# Designing a minibinder for a bacterial HPt domain-containing protein

The target is a bacterial HPt domain-containing protein: MTENNSSTGHPFRIIEVRNNLKNKASRQEGISPKEAIEKAEARVADLAEEYDTRLKDDIEQLRELSSQISTQPVETWQKPLLRLVHDMEGQAGVFGFEIISFVSGSAGRVLEHAPPDHPKYLATIEAHCDAIFLVYNQKIRGDGGSAGRALVRGLKATADTCVPPAHDRRAQLRQQQEREAAAGGNDSGRR

The starting minibinder is: MTEKEREVAERIERGIREGAELIEKLRDLLAGNSDAAEEIDDAFADVFLTLLREANEAAIASLN

Modelled complex:
């Protein structure tokens, strides 16, 4: 049985990436070890620059979407925001921002599963966005230690107050479908 | 104080302010759920804000 394949608790570090590339380059190329190392380091720097640019762009898009939360109907920003945090959940950890990855996953739960008319819906989503901005702007990499883990637990707890438990979601969907059918719009021979 | 030191101090001071605001929002959001509220207690808030203040002081000291 395979455990978690993503390495948690390892911050993105240039030294660690360089060491992995040194090992790979030495085994796979017949050029001098020094030349192989230099080429690998240049490739790592190029990749790191590309990923840093992507996260920066995501944060700028998050800032734009989060500004709409209090000023625009939910339908305007909810799906774009869900798509954005879903992407950040999958990618921010690769850039060494594990807190952003965890917070993005928690925000995605709220966006996807919480009823938008819940009285804490908007404020919960705003708190998740604020946490992402804080972590990125302060360059808090890795899991942030005990303080970072406590922040993530606190945000997940706010999501838990809005999001129905998983097995209750299925029951709620059945009840909603039943209510909609009883309200008289259905086709199933109840005419 | 150099321009780099000022820039670092301002970033961290903004982070401490924004962190305190975030923690207050979390406490408000959890105020009706006693189990969840215990996870965001005063000790967590003090630890997080203290770590941010210490980082600010250390960053300024390391620049000079």
């Amino acid at each position: 049985m395979t455990e978690n394949n993503s390495s948690t608790g390892h911050p993105f570090r240039i030294i660690e990436v360089r060491n992995n590339l040194k090992n790979k380059a030495s085994r796979q190329e017949g050029i001098s070890p020094k030349e192989a190392i230099e080429k690998a380091e240049a490739r790592v720097a190029d990749l790191a620059e590309e990923y840093d640019t992507r996260l920066k762009d995501d944060i700028e898009q998050l800032r734009e979407l989060s500004s709409q939360i209090s000023t625009q109907p939910v339908e305007t920003w909810q799906k774009p925001l869900l798509r954005l945090v879903h992407d950040m959940e999958g990618q921010a950890g690769v850039f060494g921002f594990e807190i952003i990855s965890f917070v993005s996953g928690s925000a995605g739960r709220v966006l996807e599963h919480a009823p938008p008319d819940h009285p804490k819906y908007l404020a919960t989503i705003e708190a998740h966005c604020d946490a992402i901005f804080l972590v990125y702007n302060q360059k808090i990499r890795g899991d942030g230690g005990s303080a970072g883990r406590a922040l993530v637990r606190g945000l997940k707890a706010t999501a838990d107050t809005c999001v129905p438990p998983a097995h209750d979601r299925r029951a709620q969907l059945r009840q909603q479908q039943e209510r909609e059918a009883a309200a008289g719009g259905n086709d199933s021979g109840r005419r | 104080m150099t321009e780099k030191e000022r820039e670092v101090a301002e970033r961290i001071e903004r982070g401490i302010r924004e962190g305190a605001e975030l923690i207050e929002k979390l406490r408000d959001l959890l105020a009706g759920n006693s189990d969840a509220a215990e996870e965001i207690d005063d000790a967590f808030a003090d630890v997080f804000l203290t770590l941010l203040r210490e980082a600010n002081e250390a960053a300024i000291a390391s620049l000079n």

Nothing here was tested in a laboratory, so every structure and every effect on binding is a model's prediction.

## The binder's loop and second helix

Problem: What happens when the starting binder changes Asn33 to Ala, Ala43 to Asn and Phe48 to Leu?

Solution: The design scores about level with the start, which remains the running best. In the second helix, position 48 loses its packing against target Leu134, while position 43 has no steady contact either way. Loop position 33 gives up a faint touch on target Thr161. Elsewhere, binder Glu39 forms a salt bridge with target Arg153 and binder Leu52 meets target Gln138, perhaps offsetting the losses.

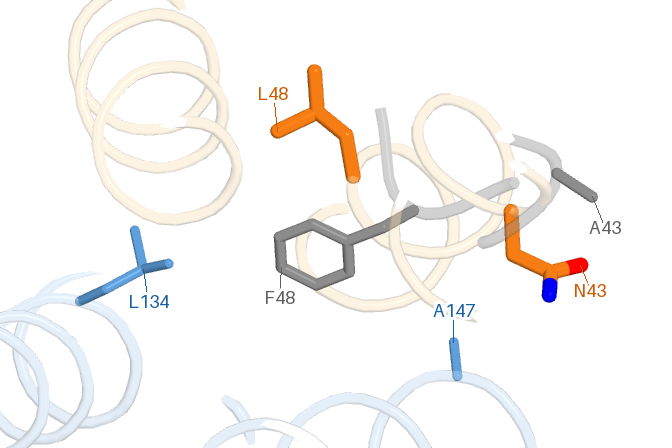
Phe48 to Leu and Ala43 to Asn with target Leu134 and Ala147, showing old side chains in gray, new ones in orange and target residues in blue. The close-ups each come from a single predicted structure, whose polar contacts are dashed; the text follows the consensus of the predictions, so the two can differ.

## Along the binder's first helix

Problem: How does the binder fare with Leu26, Leu29 and Phe48 all changed to Arg?

Solution: It is predicted to bind far worse, with no reliable placement on the target. Leu26 originally rests on target Leu155, Phe48 on target Leu134, and Leu29 against target Lys120, Ala123, Thr124 and Thr158. Burying charges at these largely nonpolar contacts is probably costly, though no single change can be blamed.

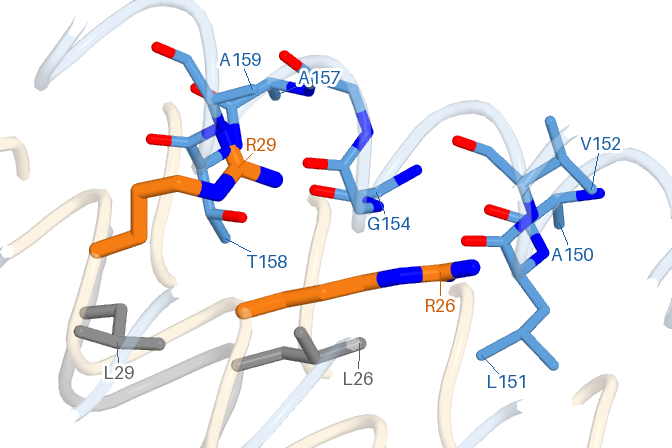
Leu29 to Arg and Leu26 to Arg, overlaid on the earlier pose near target Leu155 and Thr158.

Problem: What does Leu26 to Lys do alone?

Solution: This design scores far below the running best, and its position on the target becomes uncertain. Leucine offers target Leu155 a hydrophobic partner, whereas lysine brings a charge that likely needs water or an acidic neighbor.

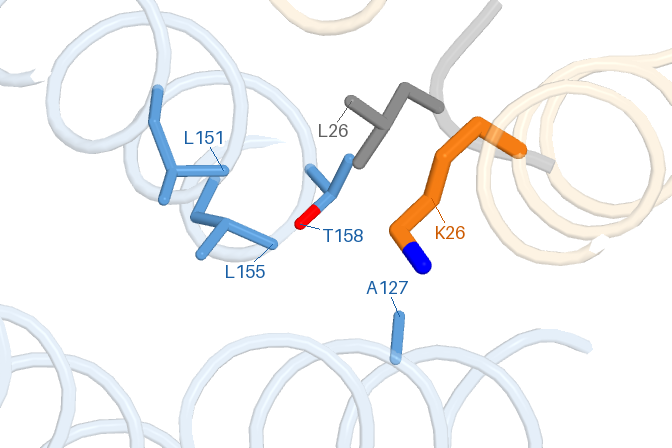
Leu26 to Lys with target Ala127, Leu151, Leu155 and Thr158.

Problem: What is the effect of changing Leu30 to Phe?

Solution: Predicted binding is much worse, and no dependable complex emerges. Leu30 lies against target Ala157 and Thr158. Phenylalanine is also hydrophobic, so the trouble may be the fit of its broad, rigid ring against that helix.

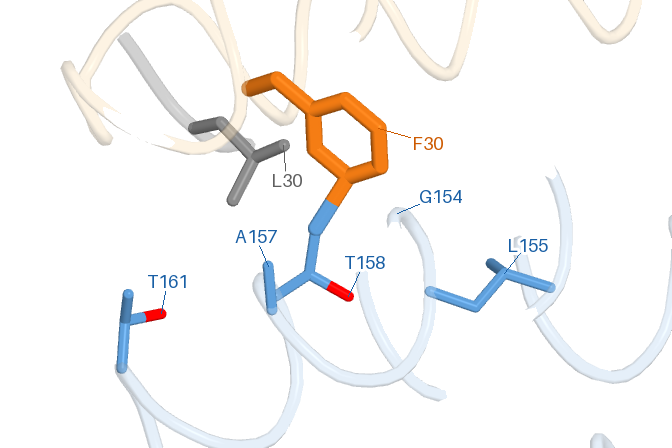
Leu30 to Phe with target Ala157, Thr158 and Thr161.

Problem: How does Lys25 to Phe compare with the running best?

Solution: It scores far below, without a convincing bound arrangement. Lys25 forms a salt bridge with target Asp130. Phenylalanine cannot supply that pairing and would put a nonpolar ring beside the acid, which plausibly explains the drop.

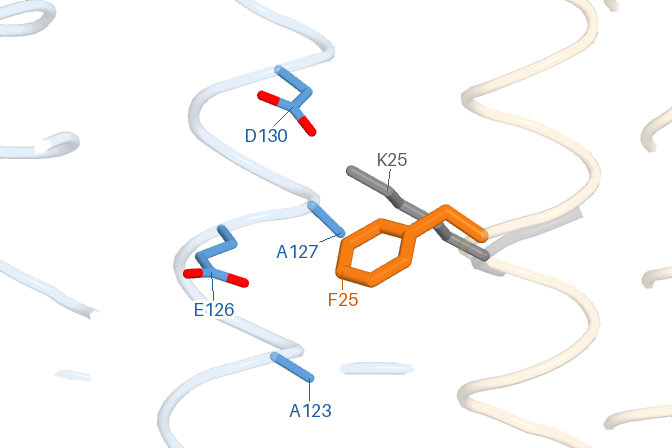
Lys25 to Phe with target Glu126, Ala127 and Asp130.

Problem: What follows from changing Gly19 to Glu?

Solution: The design is predicted to bind worse. Either residue only grazes target Leu134, but other contacts disappear: binder Leu29 with target Thr124, binder Phe44 with target Ala150, and binder Phe48 with target Leu134. The added side chain may shift how the helices sit in this design.

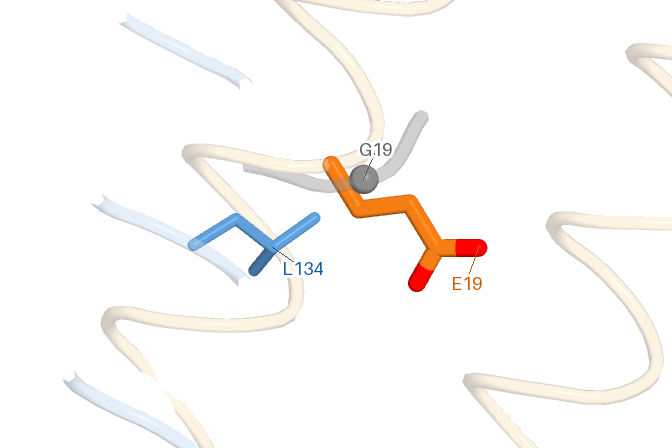
Gly19 to Glu beside target Leu134.

Problem: How do Arg11 to Lys, Gly15 to Phe and Leu29 to Tyr work together?

Solution: The combination falls far below the running best and cannot be placed with confidence. Beforehand, Arg11 makes a backbone hydrogen bond with target Gln138, Gly15 lightly touches target Leu134 and Gln138, and Leu29 combines extensive packing with a backbone hydrogen bond to target Lys120. Either new ring could crowd the interface, but the effects cannot be separated.

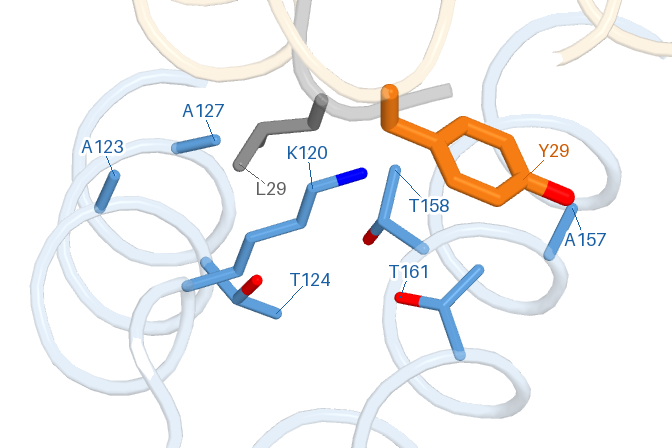
Leu29 to Tyr, overlaid on the earlier pose near target Lys120, Ala123, Thr124 and Thr158.

Problem: What comes of Gly19 to Val, Leu22 to Trp and Ile40 to Val?

Solution: Binding is predicted to be far worse, and the model finds no trustworthy arrangement. Leu22 normally sits against target Ala127 and Ala131, whose small side chains let the binder come close. Tryptophan may be too bulky there. Filling the space at position 19 near target Leu134, or trimming Ile40 where it meets target Gly154, could also contribute.

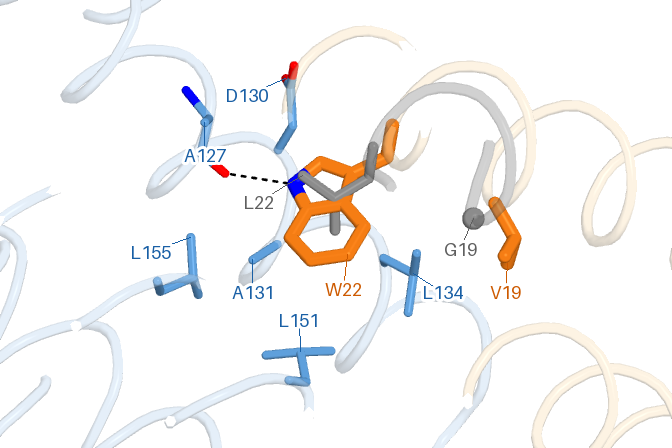
Leu22 to Trp and Gly19 to Val with target Ala127, Ala131 and Leu134.

Problem: What happens when Leu30 changes to Pro?

Solution: The design scores far below the running best, with no well-defined position on the target. Proline lacks leucine's reach toward target Ala157 and Thr158, and it cannot donate a helical backbone hydrogen bond. Together with the phenylalanine result, this suggests that position 30 needs a particular shape as well as nonpolar character.

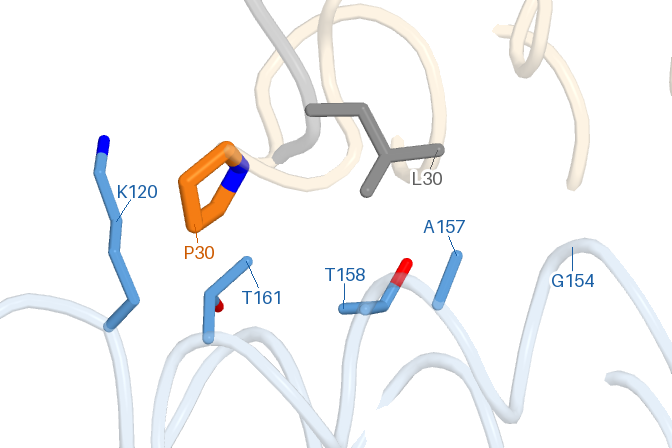
Leu30 to Pro with target Ala157, Thr158 and Thr161.

Problem: How does a design with Arg6 to Glu, Leu26 to Val and Ser62 to Glu fare?

Solution: Predicted binding is essentially unchanged, so the start remains the running best. Positions 6 and 62 make no lasting target contact before or after. Position 26 stays hydrophobic but switches its packing from target Leu155 to Thr158. Valine appears tolerated, although its own effect is mixed with those of the new glutamates.

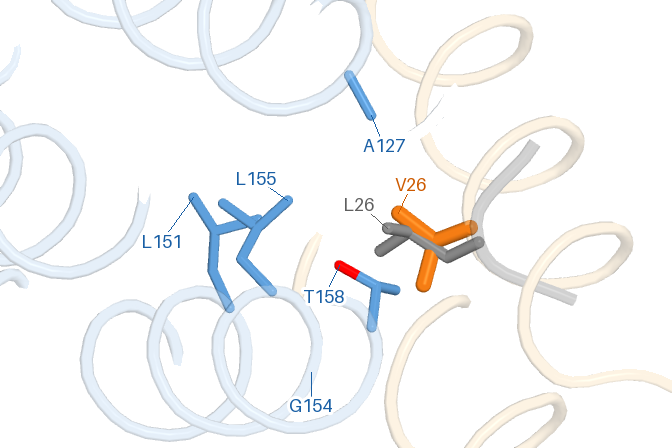
Leu26 to Val with target Leu155 and Thr158.

## Where both helices meet the target

Problem: What does Val47 to Gly do in the second helix?

Solution: It is predicted to bind better and becomes the running best. Val47 has no steady target contact, while Gly47 just brushes target Ala147, and binder Leu52 gains packing against target Gln138. Glycine usually destabilizes a helix, but removing the side chain here may let the helix settle closer to the target.

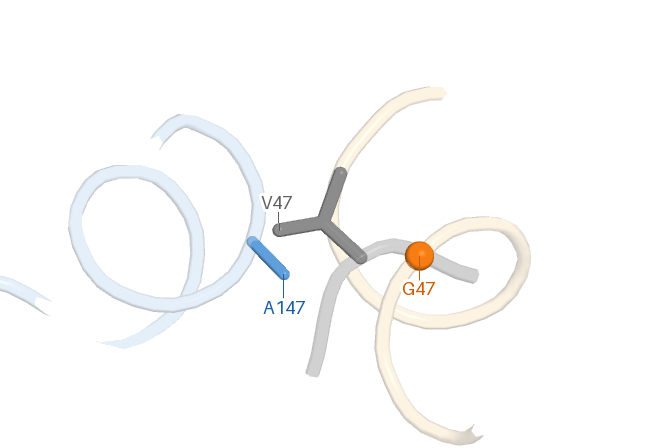
Val47 to Gly near target Ala147, with the old binder overlaid on the new pose.

Problem: With Gly47 in place, what is the effect of Leu26 to Val?

Solution: This design scores far above the running best and replaces it. Position 26 again moves from target Leu155 to Thr158. Binder Glu18 now packs against target Leu134, and binder Arg11 against target Lys139 despite their like charges, while binder Ile40 leaves target Gly154. The shorter side chain may allow a better overall fit. The earlier design with Val26 lacked Gly47 and carried extra glutamates, so the benefit appears to depend on context.

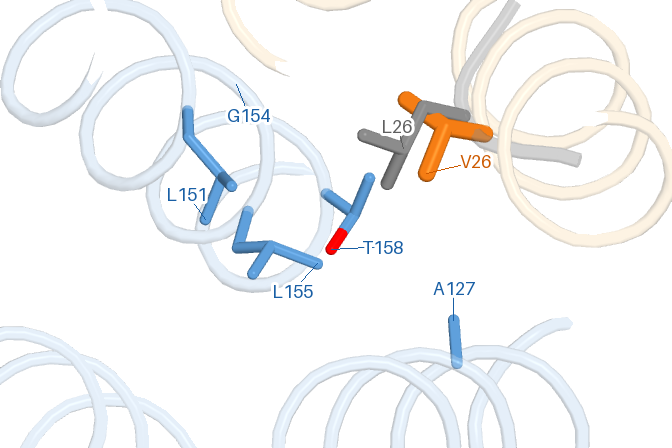
Leu26 to Val with target Ala127, Leu151, Leu155 and Thr158.

Problem: What results from adding Glu21 to Arg, Phe48 to Leu and Asn56 to Gln?

Solution: Predicted binding is better, and all three changes join the running best. This time Leu48 keeps phenylalanine's contacts, here with target Leu134 and Leu151. Binder Leu51 gains target Leu151, and binder Leu52 takes up target Leu134 as binder Glu18 and Leu22 lose it. Position 21 makes no steady contact, and position 56 drops a faint one with target Gln138. Closer packing among the leucines is a plausible reason, but no change is isolated.

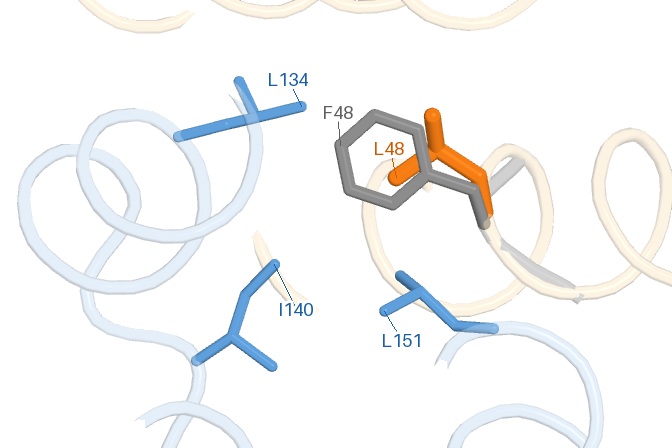
Phe48 to Leu with target Leu134, Ile140 and Leu151.

Problem: How do Val26 to Ile, Leu29 to Ile and Leu51 to Asn affect the design?

Solution: It scores far below the running best. Leu51 packs against target Ile140, Gly144, Ala147 and Leu151, whereas polar Asn51 retains only Ala147. Ile26 returns from target Thr158 to Leu155. Ile29 keeps its packing, and the backbone hydrogen bond to target Lys120 passes to binder Asp28. Binder Arg11 also loses packing with target Gln138, as does binder Ile40 with target Arg153. Lost hydrophobic contact at position 51 is a likely contributor, though the changes share the result.

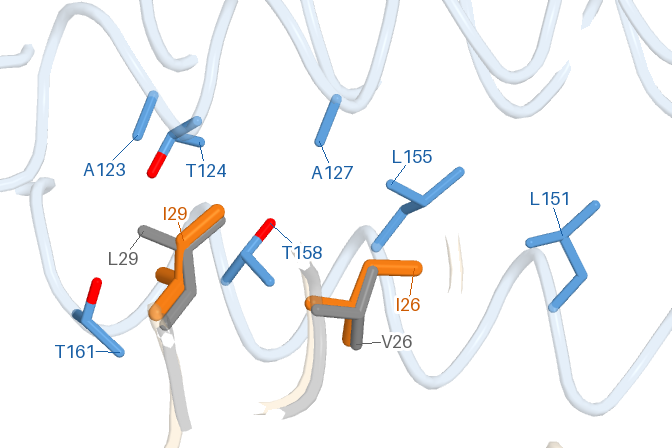
Leu29 to Ile and Val26 to Ile with target Ala123, Thr124, Leu155 and Thr158.

Problem: What happens with Gly19 to Glu, Asp41 to Phe and Leu49 to Tyr?

Solution: The design scores about the same as the running best and is not carried forward. Positions 41 and 49 stay clear of steady target contact. Position 19 still only skims target Leu134, which binder Glu18 packs against again. These contacts do not explain why Glu19 is tolerated here after scoring lower earlier.

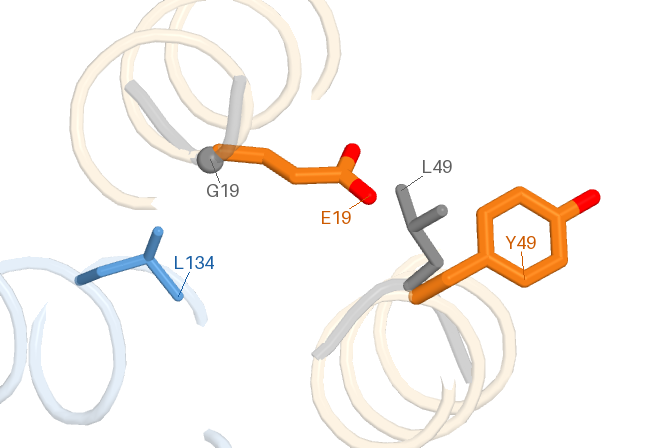
Gly19 to Glu and Leu49 to Tyr with target Leu134.

## The whole interface

The best design overall carries Glu21 to Arg, Leu26 to Val, Val47 to Gly, Phe48 to Leu and Asn56 to Gln. It is predicted to bind far better than the start, with a confidently modelled interface.

Its sequence is: MTEKEREVAERIERGIREGARLIEKVRDLLAGNSDAAEEIDDAFADGLLTLLREAQEAAIASLN

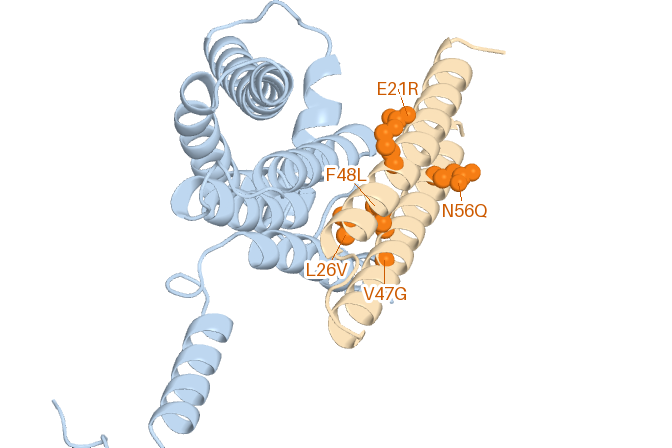
The final complex, with the target in pale blue, the binder in pale orange and side chains that differ from the start as orange spheres.

On the binder's first helix, the predictions favor modest aliphatic side chains: Leu22 against target Ala127 and Ala131, Val26 against target Thr158, Leu29 across target Lys120, Ala123, Thr124 and Thr158, and Leu30 against target Ala157 and Thr158. They also favor keeping positive Lys25 opposite target Asp130. Binder Arg11 retains its backbone hydrogen bond with target Gln138, though it is never changed alone.

On the second helix, they favor glycine at position 47, near target Ala147, amid hydrophobic packing. Binder Phe44, Leu48, Leu51 and Leu52 together cover target Leu134, Ile140, Leu151 and Leu155, while binder Ile40 rests against target Arg153 and Ala157.

The clearest things to avoid, by these predictions, are lysine at binder position 26, phenylalanine at 25, and phenylalanine or proline at 30. Rings at 15, 22 or 29, arginine at 29 or 48, and asparagine at 51 are also suspect, although that evidence comes only from combined changes.